The target, an ATPase with chaperone activity from Comamonadaceae: MADDYQIEIPTSFMDLYTDAARRKPTASREVVAARYELCEDMANLLAPTAQDMQFSLGITESAALERCLQGLEGESAVVSAAEARWVVCRLAELAGWPLPSFAANLPE

The starting design, a 93-residue minibinder: SERFTLKMPSQEEGKKLVKRLVKFLESKGLKLFVETMKYSAIEDLVKYYAILQNEKLELHAVVVDIKPDGTVEMVGIILADYLKEFAKIIEAE

Here is the predicted structure of the unmutated complex.
């Protein structure tokens, strides 16, 4: 039995796959769940990386988050630009850091 | 994002291939910073994640999907040319 589809996806992530004008999903539940898994995994992988950079390089929390964002963006991106922003906000939560300014509209 | 696909004889051979990929990327001047491998029940495959760092401390992500039949799909930010080169090397074997 495949119970993995029943992982609750945060509203902040569902919003990336929701047509705001029509309040409709832009992708199937299965596709969204796979994207959420990838993005959450990336955030968990990057959070200790960002903390190590902040500590070892002596940079601000904001500067560490920016480096992570730059590493996720690009023409051959693993994630979309919207997903990259979500990942960085999520890693800030995991690290206990303030959210970046571009996250003013994201939940929690 | 560009996706590069390889056919390995089995999922286990696919898992071994990621070690070769990392060594190849290191030969290009990148340094493995952090990695993890996990099973995805949602996609029914093994996912490998790696973050590599260049000498400017810029981060580069690679995601590799390793399917039960041995199909391996690689996706990378900024590293697409290297992944293409790696795929050609493996295909020539």
């Amino acid at each position: 039995m495949a119970d993995d589809y029943q992982i609750e996806i945060p509203t902040s992530f569902m919003d990336l796959y929701t047509d705001a004008a029509r309040r409709k999903p832009t992708a199937s539940r299965e596709v969204v769940a796979a994207r959420y898994e990838l993005c959450e995994d990336m955030a968990n992988l990057l959070a200790p990386t960002a903390q190590d950079m902040q500590f070892s390089l002596g940079i601000t929390e904001s500067a560490a988050l920016e480096r992570c964002l730059q590493g996720l963006e690009g023409e051959s991106a693993v994630v979309s630009a919207a997903e990259a922003r979500w990942v960085v906000c999520r890693l800030a939560e995991l690290a206990g850091w303030p959210l970046p300014s571009f996250a003013a509209n994201l939940p929690e | 994002s560009e996706r590069f696909t390889l056919k390995m004889p089995s999922q286990e051979e696919g898992k071994k291939l990621v070690k070769r990929l990392v060594k190849f990327l290191e030969s290009k001047g990148l340094k493995l910073f952090v990695e993890t491998m996990k099973y995805s029940a949602i996609e029914d495959l093994v996912k490998y994640y790696a973050i590599l760092q260049n000498e400017k401390l810029e981060l580069h992500a690679v995601v590799v999907d390793i399917k039960p039949d041995g199909t391996v799909e690689m996706v990378g930010i900024i590293l697409a040319d290297y992944l293409k080169e790696f795929a050609k090397i493996i295909e020539a074997e």

The site was largely helical. It ran from the target's Ala33 and Ala34, past the acidic Glu37 and Asp41, to a hydrophobic stretch around Met42, Leu45 and Met53, with a loop from Glu73 to Val78 alongside. The binder laid its strands and loops across this surface. All structures and outcomes described here are computed predictions, untested by experiment. Each variant was built on the best design so far, the incumbent, and compared with it.

## Variant 1: I42T

With I42T introduced, the predicted verdict for binding was a large impairment. In a binder loop, Ile42 had rested against the target's Ala33, Ala34 and Glu37. Threonine still reached the alanines and hydrogen-bonded to Glu37, but that bond apparently could not replace the larger hydrophobic side chain.

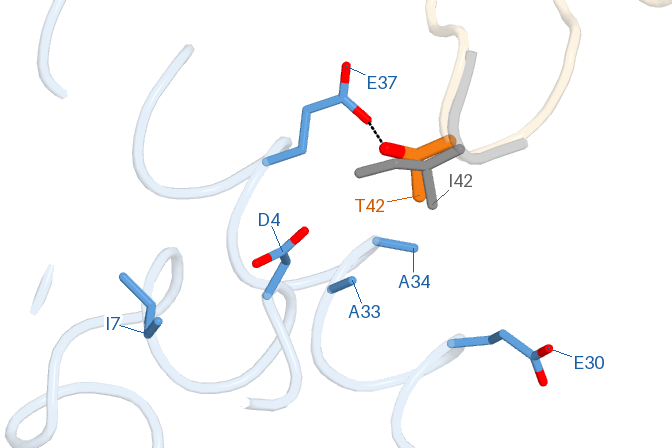
I42T, with the old side chain in gray, the new one in orange, and target residues including Ala33, Ala34 and Glu37 in blue. These views use one predicted model apiece and draw its polar contacts as dashes; only those that persist from model to model count as bonds in the text.

## Variant 2: F33H

Predicted binding under F33H was preserved. On the binder's second strand, histidine lay against the target's Thr49 as phenylalanine had, suggesting that either ring could serve. With no clear gain, Phe33 stayed.

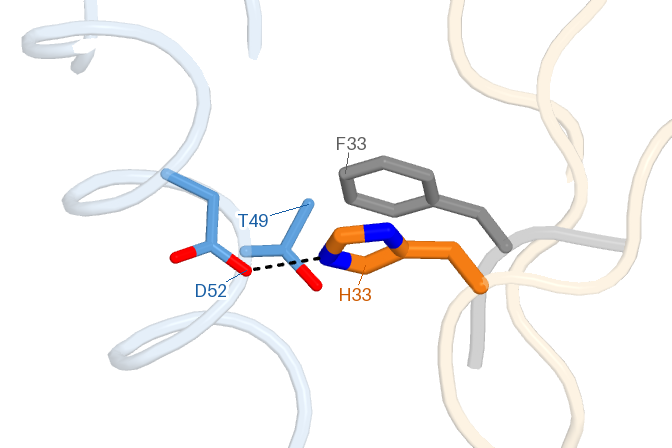
F33H beside the target's Thr49 and Asp52.

## Variant 3: E43R+Y49H

E43R+Y49H was predicted to disfavor complex formation strongly. In the binder's loop, Arg43 turned a like-charge encounter with the target's Glu37 into a salt bridge, but on the third strand His49 lost tyrosine's hydrogen bond to the target's Asp41. The binder's Lys38 also let go of Glu37, while its Lys47 paired with both acids. The lost hydrogen bond may have mattered, though neither mutation was tried alone.

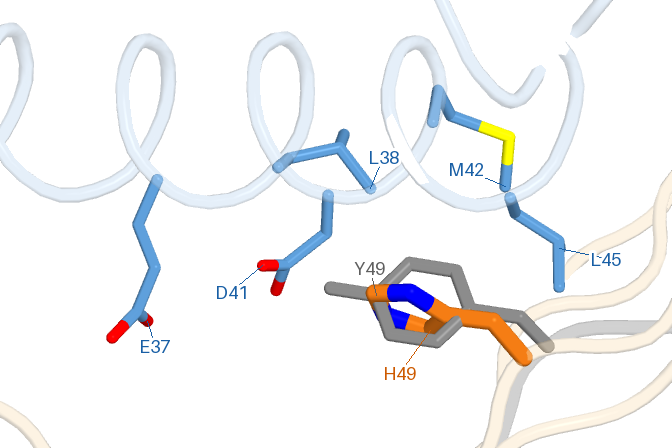
Y49H among the target's Glu37, Asp41 and Met42.

## Variant 4: G76L

When G76L was introduced, the computed result was weaker binding. Gly76, on the binder's fifth strand, had only grazed the target's Ser76 and Val78, and leucine merely brushed Ser76. The binder's Tyr49 gained the target's Leu38, but its Ile77 lost the target's Ala77, so the added bulk may have disturbed the fit against the loop.

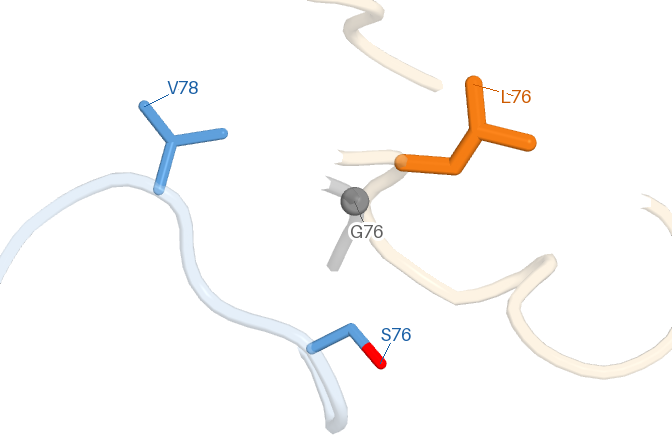
G76L near the target's Ser76 and Val78.

## Variant 5: Y49F+V75R

Modelled binding under Y49F+V75R was severely impaired. Phe49 touched the target's Met42 and Leu45 but had no hydroxyl for Asp41. On the binder's fifth strand, Arg75 gave up valine's contact with the target's Val78 and approached its like-charged Arg35. The binder's Lys38 again lost its salt bridge to Glu37. Either mutation could have been responsible.

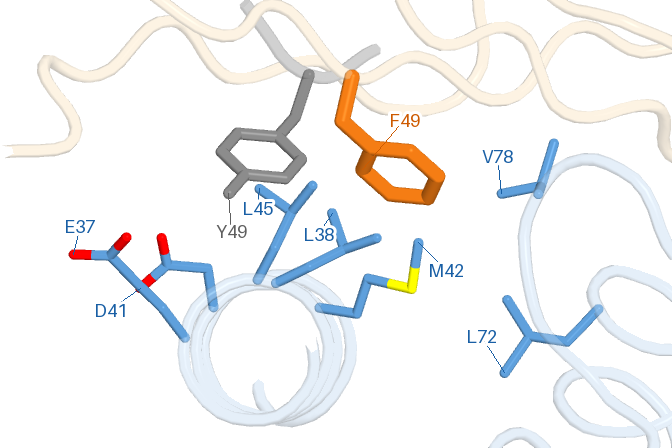
Y49F with the target's Asp41, Met42 and Leu45.

## Variant 6: L57F

L57F was predicted to leave complex formation essentially unaffected. The binder's Leu57, on the fourth strand, had only skimmed the target's Leu57 and Arg67. With phenylalanine came a backbone hydrogen bond to Arg67, which needs no aromatic ring, and the starting design remained the incumbent.

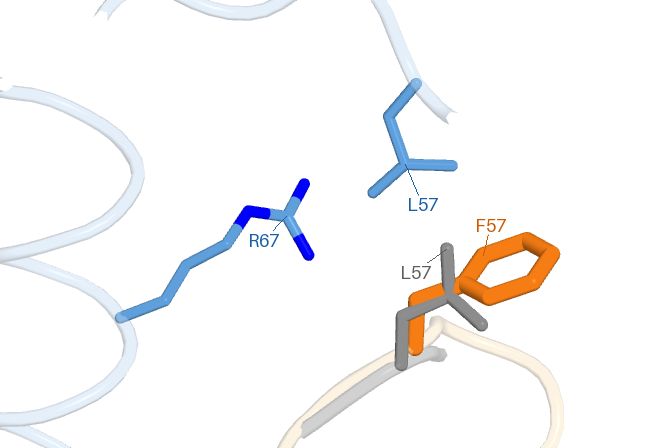
The binder's L57F near the target's Leu57 and Arg67.

## Variant 7: I77T

With I77T introduced, the predicted verdict was improvement. This binder loop residue kept its contacts with the target's Leu72 and Ala77 and its backbone pairing with Ser76. Where isoleucine had leaned on Val78, threonine hydrogen-bonded to that residue's backbone, suggesting that a small polar side chain suited the target loop's main chain. The binder's Phe33 also reached the target's Asp52. I77T was carried forward.

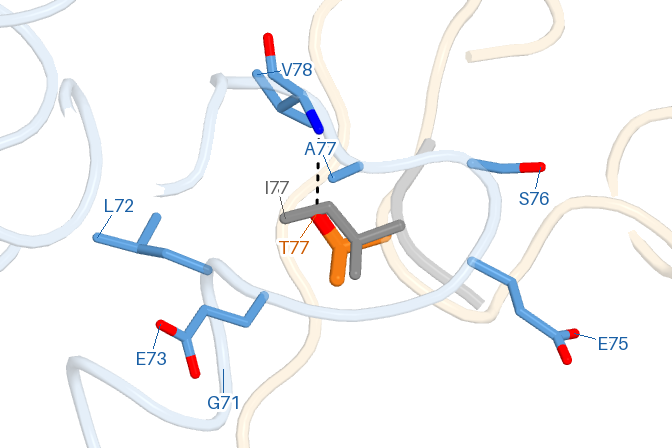
I77T against the target's Leu72, Ser76, Ala77 and Val78.

## Variant 8: E2Y+A80V

Computed binding under E2Y+A80V was about the same. Near the binder's amino terminus, Tyr2 settled against the target's Glu75 and Ser76, where glutamate had made little contact. In the binder's second helix, Val80 was as marginal to Ser76 as alanine had been. Neither mutation was kept.

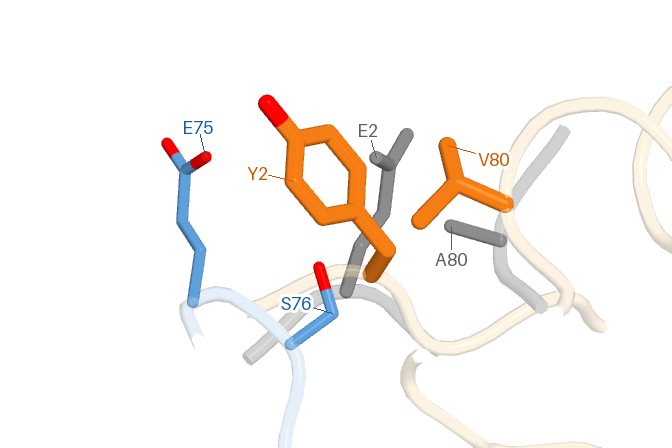
E2Y+A80V beside the target's Glu75 and Ser76.

## Variant 9: F33L+V75E

In the model, F33L+V75E left complex formation much as it was. Leu33 retained only a glancing contact with the target's Thr49 and none with Asp52, while Glu75 still lay against the target's Val78. Both binder positions seemed tolerant, and the incumbent stood.

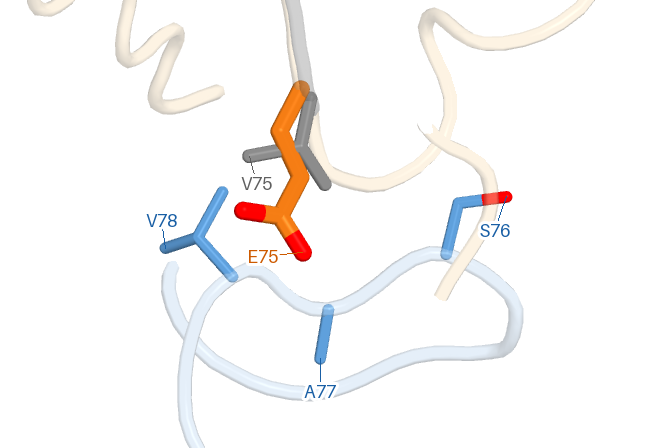
V75E near the target's Ser76, Ala77 and Val78.

## Variant 10: V34A+I78G

When V34A+I78G was introduced, the computed result was better binding. On the binder's second strand, Ala34 kept valine's contact with the target's Leu45. In the binder's loop, Ile78 had scarcely reached the target's Glu73 and Ser76, whereas Gly78 formed a main-chain hydrogen bond with the backbone of Glu75, and neighboring Thr77 released its pairing with Ser76. The binder's Lys47 and Tyr49 also gained the target's Leu38. Glycine's flexibility may have let the loop reseat, but the credit could not be divided. Both mutations joined I77T in the incumbent.

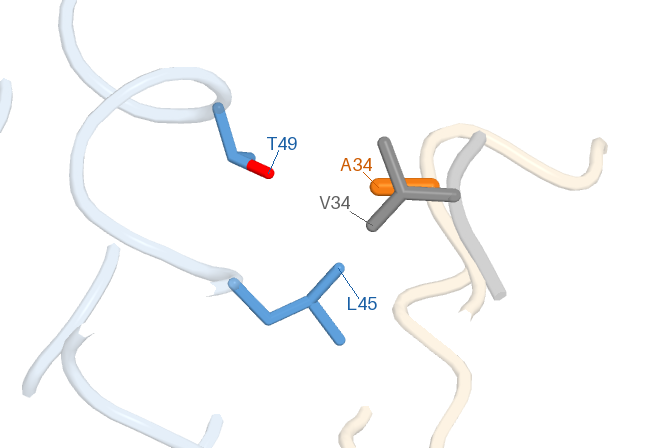
V34A beside the target's Leu45 and Thr49.

## Variant 11: L59I

Predicted binding under L59I was preserved. On the binder's fourth strand, isoleucine kept the target's Met53 and Cys68 and added Arg67 and Gly71, while the binder's Ile42 lost the target's Ile7. The exchange brought no clear benefit, so Leu59 stayed.

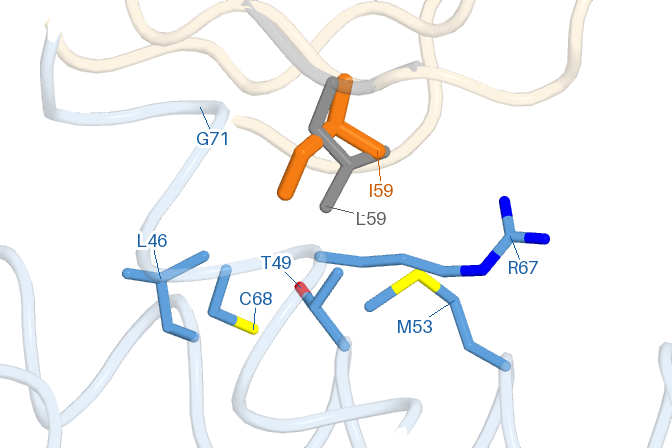
L59I among the target's Met53, Arg67, Cys68 and Gly71.

## Variant 12: T77Y

T77Y was predicted to disfavor complex formation. Thr77 had nestled among the target's Gly71, Leu72, Glu73 and Ala77, hydrogen-bonding to the backbone of Leu72 and Val78. Tyrosine touched only Gly71 and Ser76 and lost those bonds, and the binder's Ala61 lost its backbone pairing with Gly71. The ring was probably too large for this niche.

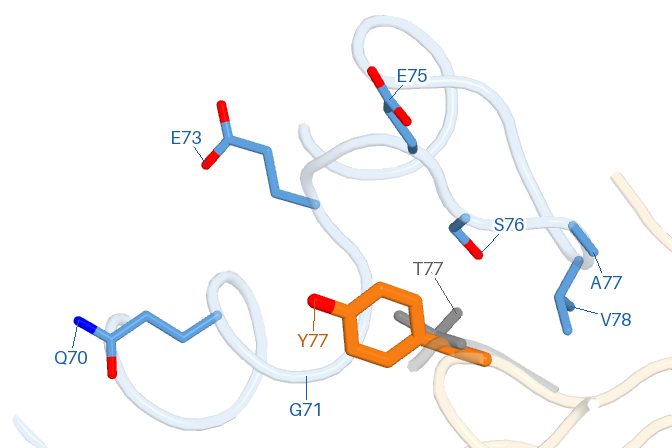
T77Y with the target's Gly71, Ser76, Ala77 and Val78.

## Variant 13: V75M

With V75M introduced, the predicted verdict was no real change. Methionine made less contact with the target's Val78 than valine had, and the binder's Ala61 also slipped away from it. These contacts seemed to count for little, and Val75 was retained.

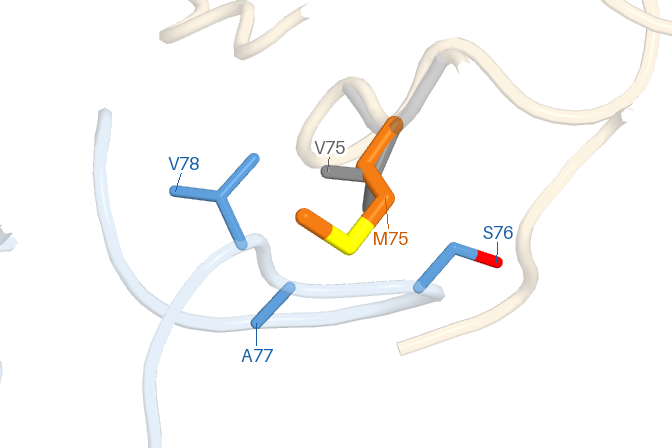
V75M beside the target's Ser76, Ala77 and Val78.

## Variant 14: S1F+Y49S

Modelled binding under S1F+Y49S was impaired. At the binder's terminus, Phe1 lost serine's contact with the target's Ser76 and its hydrogen bond to the Ala77 backbone. Ser49 gave up tyrosine's close fit against the target's Leu38, Asp41 and Met42, along with the bond to Asp41. Both losses could have contributed.

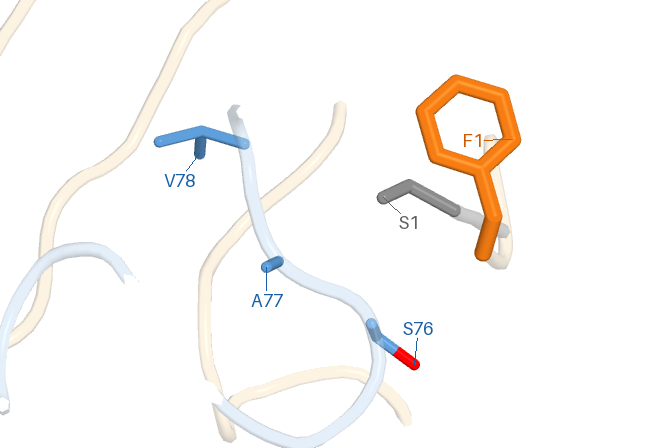
S1F near the target's Ser76, Ala77 and Val78.

## Variant 15: V75A

V75A was expected to leave complex formation about the same. Alanine hardly reached the target's Val78, and the binder's Ala61 lost that contact too, again suggesting that close packing here was dispensable. The incumbent stood.

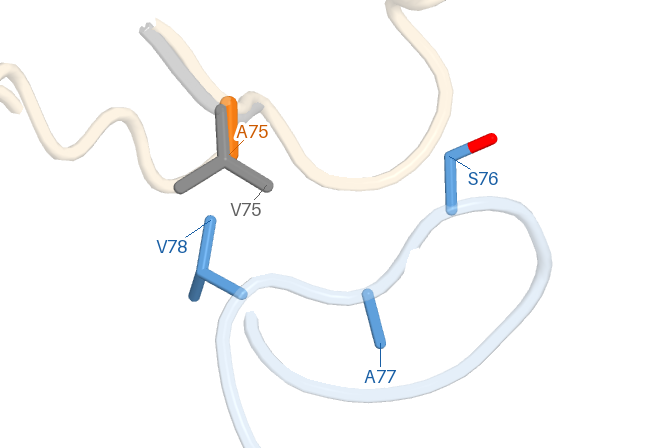
V75A with the target's Ser76, Ala77 and Val78.

## Variant 16: A80T

When A80T was introduced, computed binding scarcely changed. Threonine, like alanine, only brushed the target's Ser76 from the binder's second helix. The binder's Glu2 gained a backbone hydrogen bond to Ser76, while its Thr77 lost the bond to the target's Leu72. The mutation was not kept.

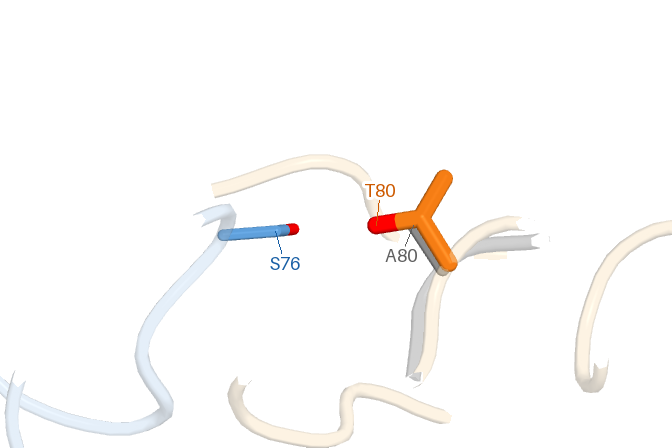
A80T beside the target's Ser76.

## Variant 17: K56N+A61P

Predicted binding under K56N+A61P was preserved. In a binder loop, Asn56 remained as peripheral to the target's Arg67 as lysine had been. On the fourth strand, Pro61, lacking an amide hydrogen, lost the backbone bond to the target's Gly71 but pressed against Gly71 and Leu72, which the binder's Thr77 relinquished. These changes may have offset one another, and neither mutation was kept.

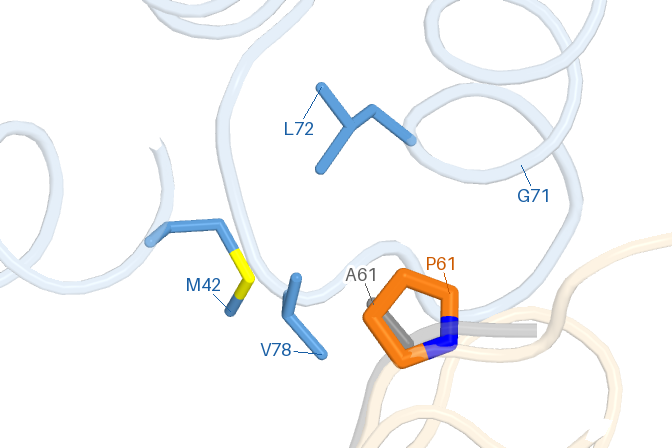
A61P among the target's Met42, Gly71, Leu72 and Val78.

## What this target wants

The best design carried V34A+I77T+I78G and was predicted to bind far better than the start: SERFTLKMPSQEEGKKLVKRLVKFLESKGLKLFAETMKYSAIEDLVKYYAILQNEKLELHAVVVDIKPDGTVEMVGTGLADYLKEFAKIIEAE

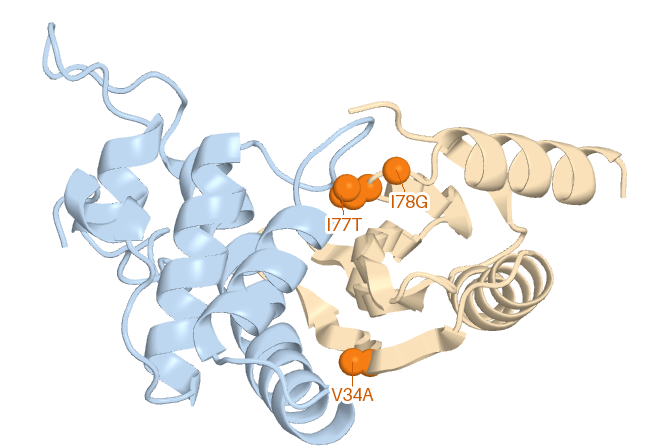
The final complex, with the target in pale blue, the binder in pale orange, and the side chains changed by V34A+I77T+I78G as orange spheres.

Along the target's helical face, the predictions favored a binder with hydrophobic isoleucine at 42, against Ala33 and Ala34. They also appeared to favor tyrosine at 49, its ring against Leu38 and Met42 and its hydroxyl at Asp41. Every variant replacing it fared worse, although each carried a second mutation. The binder's Lys38 and Ser40 met the target's acids, and its Ile51 met Leu45 and Leu46, but these were never varied.

At the target's loop, the predictions favored small residues that hydrogen-bond to backbone: threonine at binder position 77 and glycine at 78, the latter tried only with alanine at 34. Binder positions 33, 57, 59 and 80 tolerated the substitutions tried, as did 75, with the possible exception of arginine. The predictions argued against threonine at 42, bulk at 76, a large ring at 77, and giving up Tyr49.